The starting design is an antibody Fv that sits against a polyhydroxyalkanoic acid system protein from Myxococcia, touching it with both chains. Every structure and every effect on binding described here is computed, and nothing has been measured in an experiment.

Target sequence: MAKVVVQQNHSLSPDEAISKIAGFQEMMAKYGVKAKWKGHHADLKGLGVSGSIDVSDSEVVVTLKLGMMAKAAGVDADRLKKSIEKRLGPALSDG

Starting design: VH: QVQLVQSGAEVKKPGASVKVSCKAFGYNFTMVFIHWVRQAPGQGLEWVGWILMSRGSTNYAQKFQGRVTMTRDTSISTAYMELSRLRSDDTAVYYCARYRFRKPDETIWGQGTMVTVSS VL: DIQMTQSPSSVSASVGDRVTIACRASESVDYYLNWYQQRPGKAPQLLIYAADDLLSGVPSRFSGSGSGTDFTLTINSLQPEDFATYYCQQSYSTPFTFGGGTKLEIK

Computed backbone of the complex, before any changes:
Amino acid sequence: MAKVVVQQNHSLSPDEAISKIAGFQEMMAKYGVKAKWKGHHADLKGLGVSGSIDVSDSEVVVTLKLGMMAKAAGVDADRLKKSIEKRLGPALSDG
Amino acid sequence: QVQLVQSGAEVKKPGASVKVSCKAFGYNFTMVFIHWVRQAPGQGLEWVGWILMSRGSTNYAQKFQGRVTMTRDTSISTAYMELSRLRSDDTAVYYCARYRFRKPDETIWGQGTMVTVSS
Amino acid sequence: DIQMTQSPSSVSASVGDRVTIACRASESVDYYLNWYQQRPGKAPQLLIYAADDLLSGVPSRFSGSGSGTDFTLTINSLQPEDFATYYCQQSYSTPFTFGGGTKLEIK
């Protein structure tokens, strides 16, 4: 089981941070990964993928767990981590 | 409409091999796994392994390692499972199932192939 | 290997009843839990993936819940076509083991 963790600092409220990552979340949905929110925590689920988004006063933490089917299909954890960092950083910065 | 059609029933003696085919009537093999699952008469389901159709890479349950070989021929959209050194407890219906990564609604099962191993 | 234990092994119920089937994994499988329906003489069909996500076309009377080691399948308002055997399966680590099944018989 390969695990990807992306942490991004922010100076927003949790509700503002969640609103700023909506585009990232929509992109994940196009790849079959659905988010189910409970307050400032989301469960991420898909066939062969699970994970979470945790939003606090100071950071957003995205965790993905790649199942064995995802690994076999060629999903690269390092590239995925960099792709998430590339999207999450700008979304949470002052824009 | 995607369908999986499996080869017909087989009767084999102990020690023989059997090769079951699974033809997919669909066109996109990107991220498609064919899983093989068997079911002995009156029993539950048992996972045998998978093959990734695009690359031919496989994963087998350790119980079958050394006796099972999964292959595919993408030119005719067909996956194969071969089980060697058959014994009576290999008697089962063998199913193929198509799982497309990130597309759970496209999951479908073949009709099953009965393999009977008797002396 | 992760063992999957289903209970009960069989249940007899009437049309309109609510039926709950339990599935326990020997170690955590997160949300990697599928439910299948198998009608007599037919191939299994996927009902639920990721513990609680229904496939398109599956009636809303079916629901799944749980995570980690303890999972349930619930059928509300049982219909005659629900007469089948139900299996859970973990897809966390290979081999992707199934539970022993629960046979649902209509009185």

Residues are numbered sequentially along each chain, not by an antibody scheme. Heavy-chain Met31, Phe33 and Trp50, with light-chain Thr94 and Phe96, cover a nonpolar helical patch made of target Met68, Met69, Ala72 and Ala73. Heavy-chain Phe101 and light-chain Tyr32 flank the target loop around Gly48, and light-chain Tyr92 rests on target Met1. Light-chain Asp30, Asp52 and Asp53 form salt bridges with lysines on the target's strands.

The variants form a ranked series. Each mutant is built on the best design so far, called the template, and is compared with it.

## Mutant 1: heavy-chain F33L + light-chain A50G

Heavy-chain F33L + light-chain A50G is disfavored by the calculation. In the template, Phe33 of CDR-H1 lies against target Met69, Ala72 and Ala73, while Ala50 of CDR-L2 only grazes target Lys45. The mutant cannot be placed reliably, so its contacts are unknown. Leucine may cover the helix less well than a flat ring, and glycine may loosen its loop, but the effects cannot be separated.

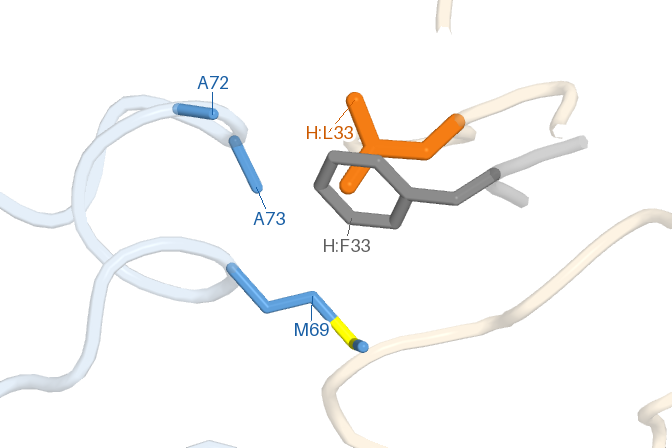
Heavy-chain F33L beside target Met69, Ala72 and Ala73, with the old side chain in gray, the new one in orange and the target's residues in blue. These views use one predicted model apiece and draw its polar contacts as dashes; only those that persist from model to model count as bonds in the text.

## Mutant 2: heavy-chain S57R

Heavy-chain S57R comes out behind in the prediction. Ser57 sits in CDR-H2 at the rim of the interface, just brushing target Ala72, and no dependable pose emerges with arginine. A long, positive side chain may be unwelcome near target Lys71, though no modelled contact shows this.

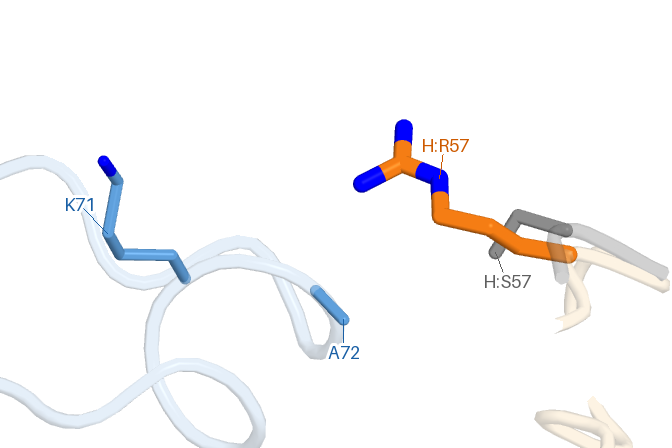
Heavy-chain S57R with target Lys71 and Ala72.

## Mutant 3: heavy-chain F33I + H35I

Together, heavy-chain F33I + H35I are predicted to diminish binding. Both positions belong to CDR-H1 and face the target helix, where Phe33 spans Met69, Ala72 and Ala73 and His35 only just reaches Met69. The mutant's placement is uncertain. Isoleucine is nonpolar, but it branches next to the backbone and has no flat face, so shape may matter here as well as hydrophobicity. Either edit could be responsible.

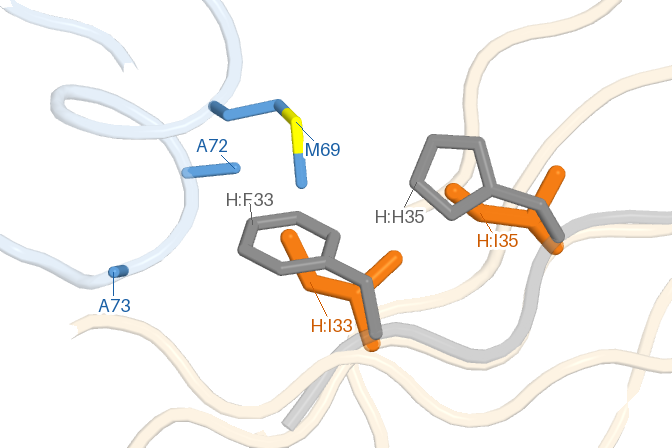
Heavy-chain F33I + H35I with target Met69, Ala72 and Ala73.

## Mutant 4: heavy-chain L52I + light-chain Y32R

The mutant carrying heavy-chain L52I + light-chain Y32R is expected to be a much weaker binder. Leu52 of CDR-H2 makes marginal contact with target Ala72 and Ala73. Tyr32 of CDR-L1 is far more engaged: it lies against target Met1, Gly48, Val49, Ser50 and Gly67 and hydrogen-bonds to the backbone of Ser50 and Lys65. Replacing that ring with a flexible cation is the likelier cause, but the edits come together and give no trustworthy pose.

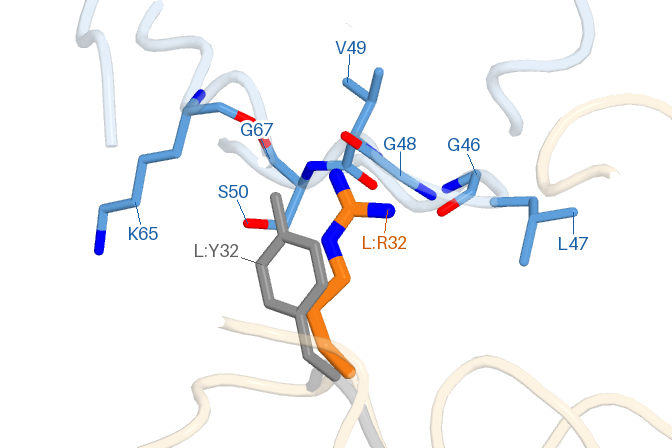
Light-chain Y32R, laid onto the template's pose, with target Gly46 to Ser50, Lys65 and Gly67.

## Mutant 5: light-chain Y32F

Light-chain Y32F is predicted to boost binding and becomes the template. Removing the hydroxyl removes the hydrogen bonds to the backbone of target Ser50 and Lys65, yet the ring stays seated, now against target Leu47, Gly48, Val49, Ser50 and Gly67. Elsewhere, heavy-chain Phe101 leaves target Val49, and light-chain Asp53 loses its salt bridge to target Lys36.

The contacts alone do not explain the gain. One possibility is that the hydroxyl's hydrogen bonds do not repay the cost of taking it out of water, so a plain ring suits this glycine-rich surface better.

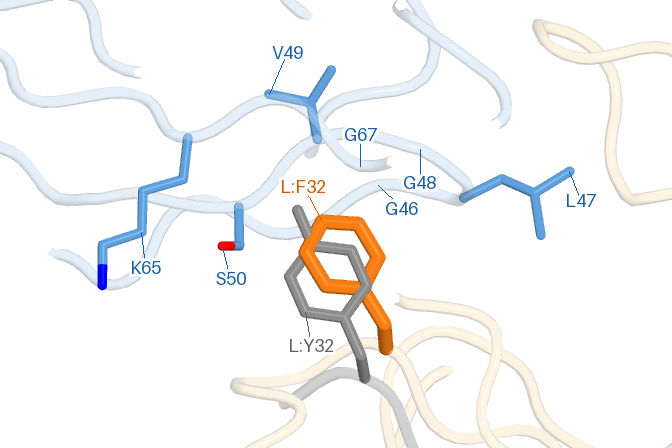
Light-chain Y32F with target Gly46 to Ser50, Lys65 and Gly67.

## Mutant 6: light-chain D53I + T94R

The calculation favors light-chain D53I + T94R, and both edits are carried forward. Asp53 of CDR-L2, already without its salt bridge, only skims target Lys34 and Lys45, whereas Ile53 settles against Lys34, Lys36 and Lys45. Lysine has a long hydrocarbon stem beneath its charge, which can make a good partner for a nonpolar side chain. In CDR-L3, Arg94 leans on target Met68 just as threonine does.

CDR-H3 also gains contacts: heavy-chain Tyr99 meets target Leu47, Arg102 forms a backbone-to-backbone hydrogen bond with target Gly32, and Asp105 forms a salt bridge with target Lys34. This mutant alone cannot assign the credit to either edit.

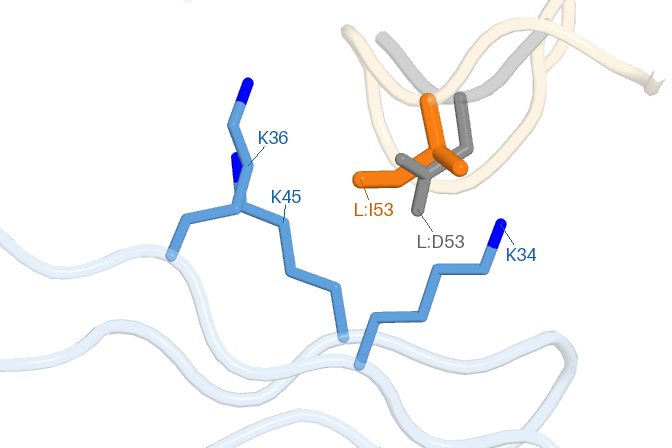
Light-chain D53I with target Lys34, Lys36 and Lys45.

## Mutant 7: light-chain D52Q

Light-chain D52Q is predicted to be severely damaging. Asp52 of CDR-L2 forms salt bridges with target Lys36 and Lys45 and also lies along Lys45. Glutamine is polar but neutral, and the mutant finds no reliable pose. The lost charge pairing is the probable cause. Neighboring positions can thus face the same lysines and call for different chemistry.

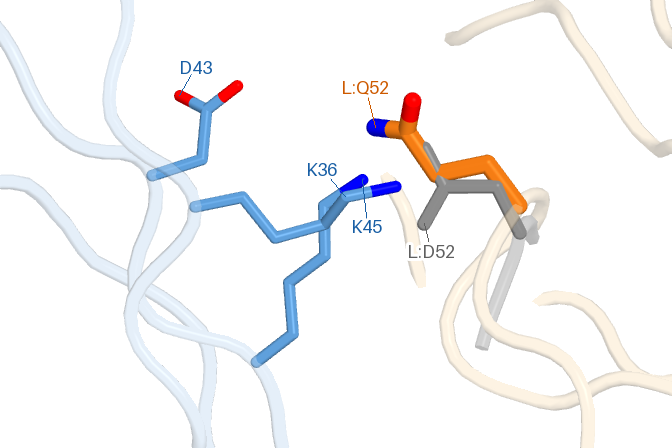
Light-chain D52Q, laid onto the template's pose, with target Lys36, Asp43 and Lys45.

## Mutant 8: heavy-chain F33E + light-chain Y49S

Heavy-chain F33E + light-chain Y49S falls far behind in the prediction. The first edit puts a carboxylate where a ring covers target Met69, Ala72 and Ala73. The second shrinks a framework tyrosine that rests on target Gly46 and Leu47. No clear binding mode results. Burying a charge and uncovering a nonpolar surface are both plausible costs, in unknown proportion.

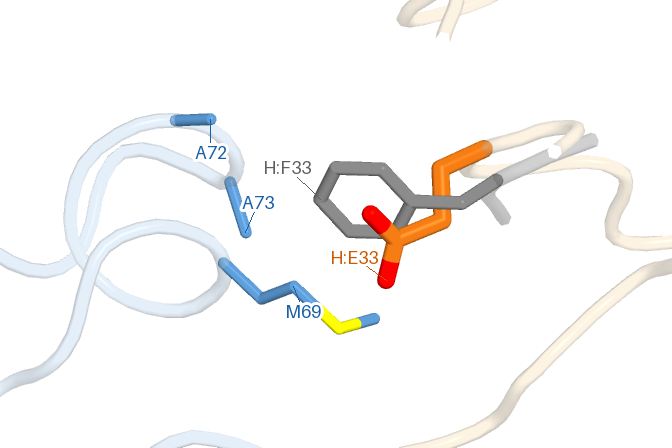
Heavy-chain F33E, laid onto the template's pose, with target Met69, Ala72 and Ala73.

## Mutant 9: heavy-chain L52H

The calculation strongly disfavors heavy-chain L52H. Where leucine hardly reaches target Ala72 and Ala73, histidine presses on Ala73. Heavy-chain Arg55 gains a hydrogen bond to the backbone of target Ala72 and heavy-chain Phe101 reaches Ala73, while the salt bridge between heavy-chain Asp105 and target Lys34 disappears. These changes do not readily explain so large a drop. A polar ring may be poorly suited to this nonpolar edge, and added contacts need not improve a design.

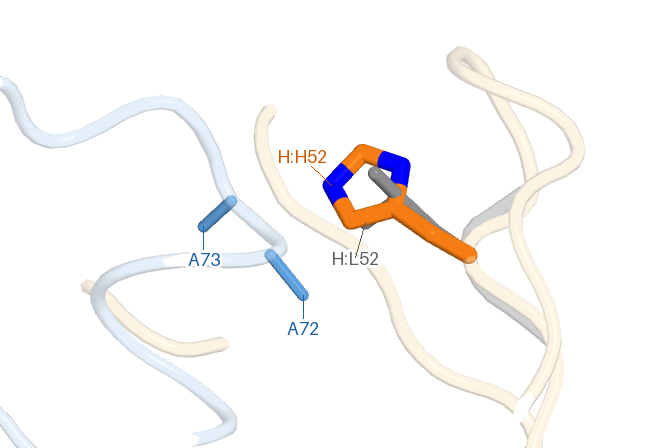
Heavy-chain L52H with target Ala72 and Ala73.

## Mutant 10: light-chain Y31S

Light-chain Y31S comes out ahead in the prediction and is adopted as the template. Tyr31 of CDR-L1 lies against target Lys45, whereas serine makes only glancing contact with Lys45 and Ser50. No new interaction accounts for the gain. Perhaps a small polar side chain leaves target Lys45 more room and better access to water, beside its salt bridge with light-chain Asp52.

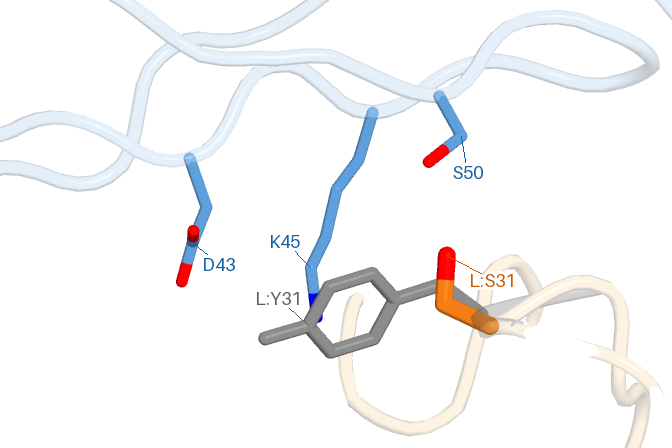
Light-chain Y31S with target Asp43, Lys45 and Ser50.

## Mutant 11: light-chain R94T

The reversion light-chain R94T is predicted to be tolerated, with essentially no change, and the template keeps Arg94. Either side chain rests on target Met68. With threonine, light-chain Phe96 shifts from target Met68 to Met69, and heavy-chain Phe101 picks up target Gly48. Since undoing T94R makes so little difference, D53I is probably the source of the gain in mutant 6, although the background now also includes Y31S.

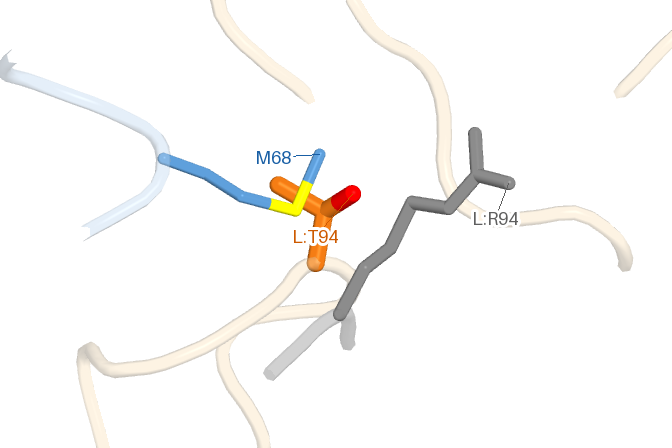
Light-chain R94T with target Met68.

## Mutant 12: light-chain F96Y

With light-chain F96Y, the design is expected to be a far weaker binder. Phe96 of CDR-L3 sits against target Met68, but tyrosine only grazes Met68 and Met69. A new hydrogen bond from heavy-chain Arg102 to the backbone of target Lys30 does not compensate. The added hydroxyl probably lacks room or a polar partner among the methionines and so displaces the ring.

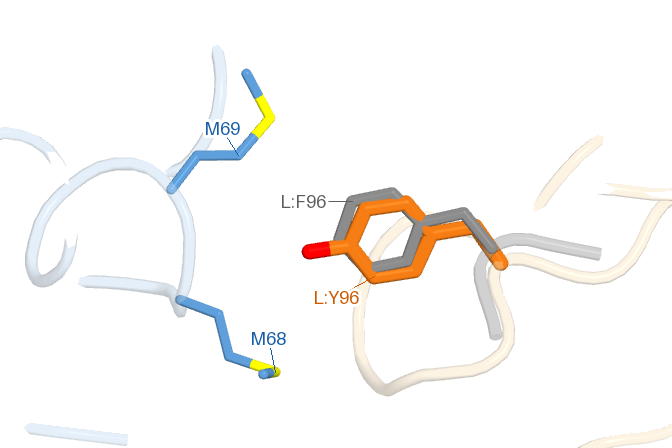
Light-chain F96Y with target Met68 and Met69.

## Mutant 13: light-chain F32Y + Y92E

Light-chain F32Y + Y92E is predicted to diminish binding. The restored Tyr32 hydrogen-bonds to the backbone of target Ser50, Lys65 and Gly67 and to the Ser50 side chain, but gives up the packing that Phe32 has in this template with target Met1 and Gly67. In CDR-L3, Tyr92 also lies on target Met1, whereas Glu92 merely brushes Met68. Nonpolar contact is therefore traded for polar contact. The result agrees with mutant 5, though the glutamate may share the responsibility.

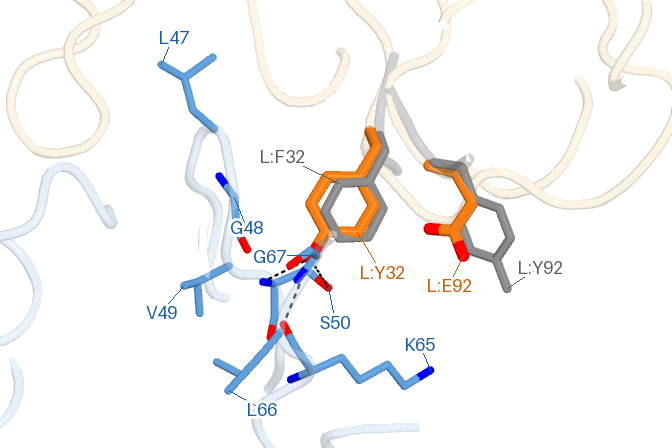
Light-chain F32Y + Y92E with target Leu47 to Ser50 and Lys65 to Gly67.

## Mutant 14: heavy-chain F33W

Heavy-chain F33W comes out behind the template in the prediction. Tryptophan keeps contact with target Met69 and Ala73 but loses Ala72, and its neighbors rearrange. Heavy-chain His35 and light-chain Phe96 now meet target Met69, heavy-chain Phe101 leaves it, and heavy-chain Leu52 closes on target Ala73. As the only single edit at this position, it suggests that being aromatic is not enough. A site fitted to phenylalanine's size and shape would also be consistent with the leucine, isoleucine and glutamate mutants.

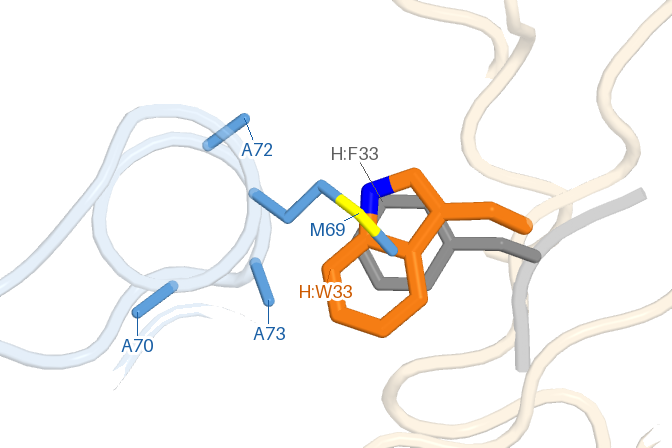
Heavy-chain F33W with target Met69, Ala70, Ala72 and Ala73.

## Mutant 15: light-chain Y49P

Light-chain Y49P is predicted to be highly damaging. The framework tyrosine covers target Gly46 and Leu47, while proline scarcely reaches Leu47. Light-chain Ala50 loses its backbone hydrogen bond to target Lys45, and light-chain Asp52 gains one to target Lys36. Proline may distort the approach to CDR-L2. Loss of the ring is another likely cost, shared with the serine of mutant 8.

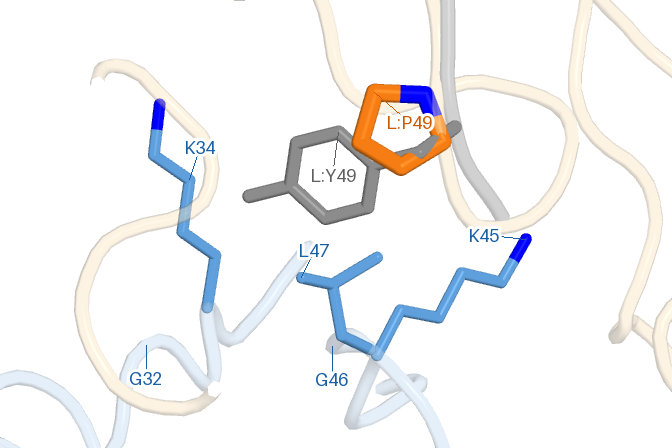
Light-chain Y49P with target Gly32, Lys34 and Lys45 to Leu47.

## Mutant 16: heavy-chain M31F + light-chain F32Q

Heavy-chain M31F + light-chain F32Q is heavily disfavored by the calculation. In CDR-H1, phenylalanine touches target Ala73 as methionine does. The change in CDR-L1 is greater: Gln32 hydrogen-bonds to the backbone of target Gly46, Gly48 and Val49, but retains only Gly48 from the ring's broad footprint. Light-chain Asp30 also loses its hydrogen bond to target Ser50. The contacts point toward F32Q, with hydrogen bonds again seeming a poor substitute for packing, but M31F is not tested alone.

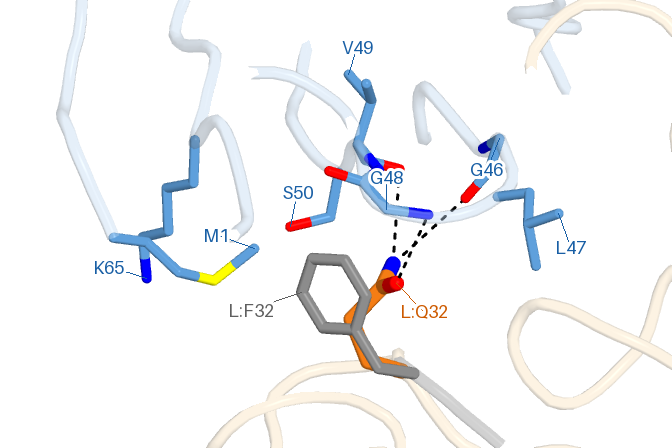
Light-chain F32Q with target Met1, Gly46 to Ser50 and Lys65.

## Mutant 17: heavy-chain Y99R

A much weaker binder is expected from heavy-chain Y99R. Tyr99 of CDR-H3 rests on target Leu47, and the arginine mutant cannot be positioned with confidence. Because heavy-chain Phe101 and light-chain Tyr49 surround the same leucine, the edit probably introduces a charge into a nonpolar cluster while removing one of its rings.

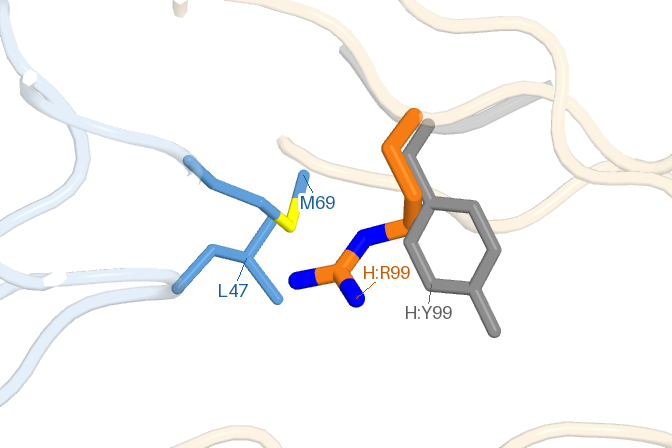
Heavy-chain Y99R, laid onto the template's pose, with target Leu47 and Met69.

## Mutant 18: light-chain Y92P

Light-chain Y92P is predicted to diminish binding sharply. Tyr92 lies against target Met1, and the mutant's pose is unresolved. Proline removes the aromatic ring, as glutamate does in mutant 13, and also restricts the backbone, which may reshape CDR-L3. Lost packing and altered loop shape cannot be told apart here.

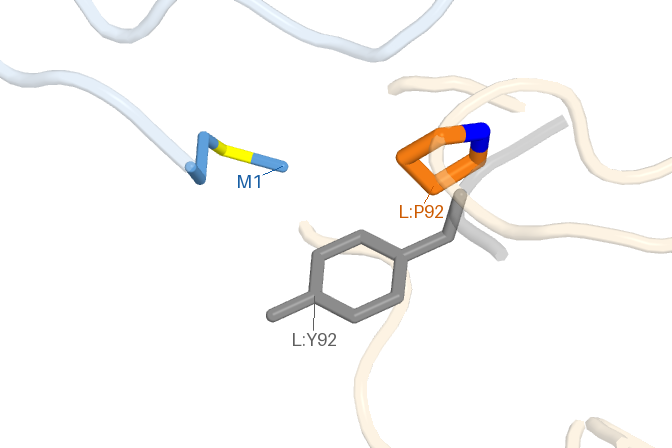
Light-chain Y92P, laid onto the template's pose, with target Met1.

## The final design and what the target asks of a binder

The best design of the series is mutant 10, which carries light-chain Y31S + Y32F + D53I + T94R and an unchanged heavy chain. It comes out far ahead of the starting design in the prediction, and its interface is modelled with confidence.

Final design: VH: QVQLVQSGAEVKKPGASVKVSCKAFGYNFTMVFIHWVRQAPGQGLEWVGWILMSRGSTNYAQKFQGRVTMTRDTSISTAYMELSRLRSDDTAVYYCARYRFRKPDETIWGQGTMVTVSS VL: DIQMTQSPSSVSASVGDRVTIACRASESVDSFLNWYQQRPGKAPQLLIYAADILLSGVPSRFSGSGSGTDFTLTINSLQPEDFATYYCQQSYSRPFTFGGGTKLEIK

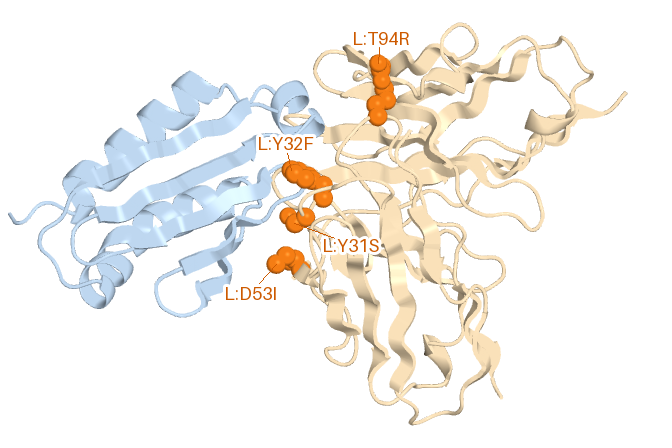
The whole final complex, with the target in pale blue, the binder in pale orange and the side chains that differ from the start as orange spheres.

On the target helix from Met68 to Ala73, the predictions favor closely fitted nonpolar side chains: phenylalanine at heavy-chain 33 and light-chain 96, and leucine at heavy-chain 52. Around the target's Leu47 and Gly48 loop they favor rings, with phenylalanine at light-chain 32 and tyrosine at light-chain 49 and heavy-chain 99, joined by light-chain Tyr92 on the nearby target Met1. Heavy-chain Trp50 and Phe101 also make broad modelled contact, but no mutant tests them.

At the target's lysines, the predictions favor a negative charge at light-chain 52, probably a nonpolar side chain at light-chain 53, and a small residue at light-chain 31. Light-chain 94 accepts either threonine or arginine. The calculations argue against charges or added polar groups within the nonpolar patches, a larger ring at heavy-chain 33, arginine at heavy-chain 57, and proline in place of a contacting tyrosine. Above all, they favor keeping well-fitted nonpolar contact over exchanging it for extra hydrogen bonds.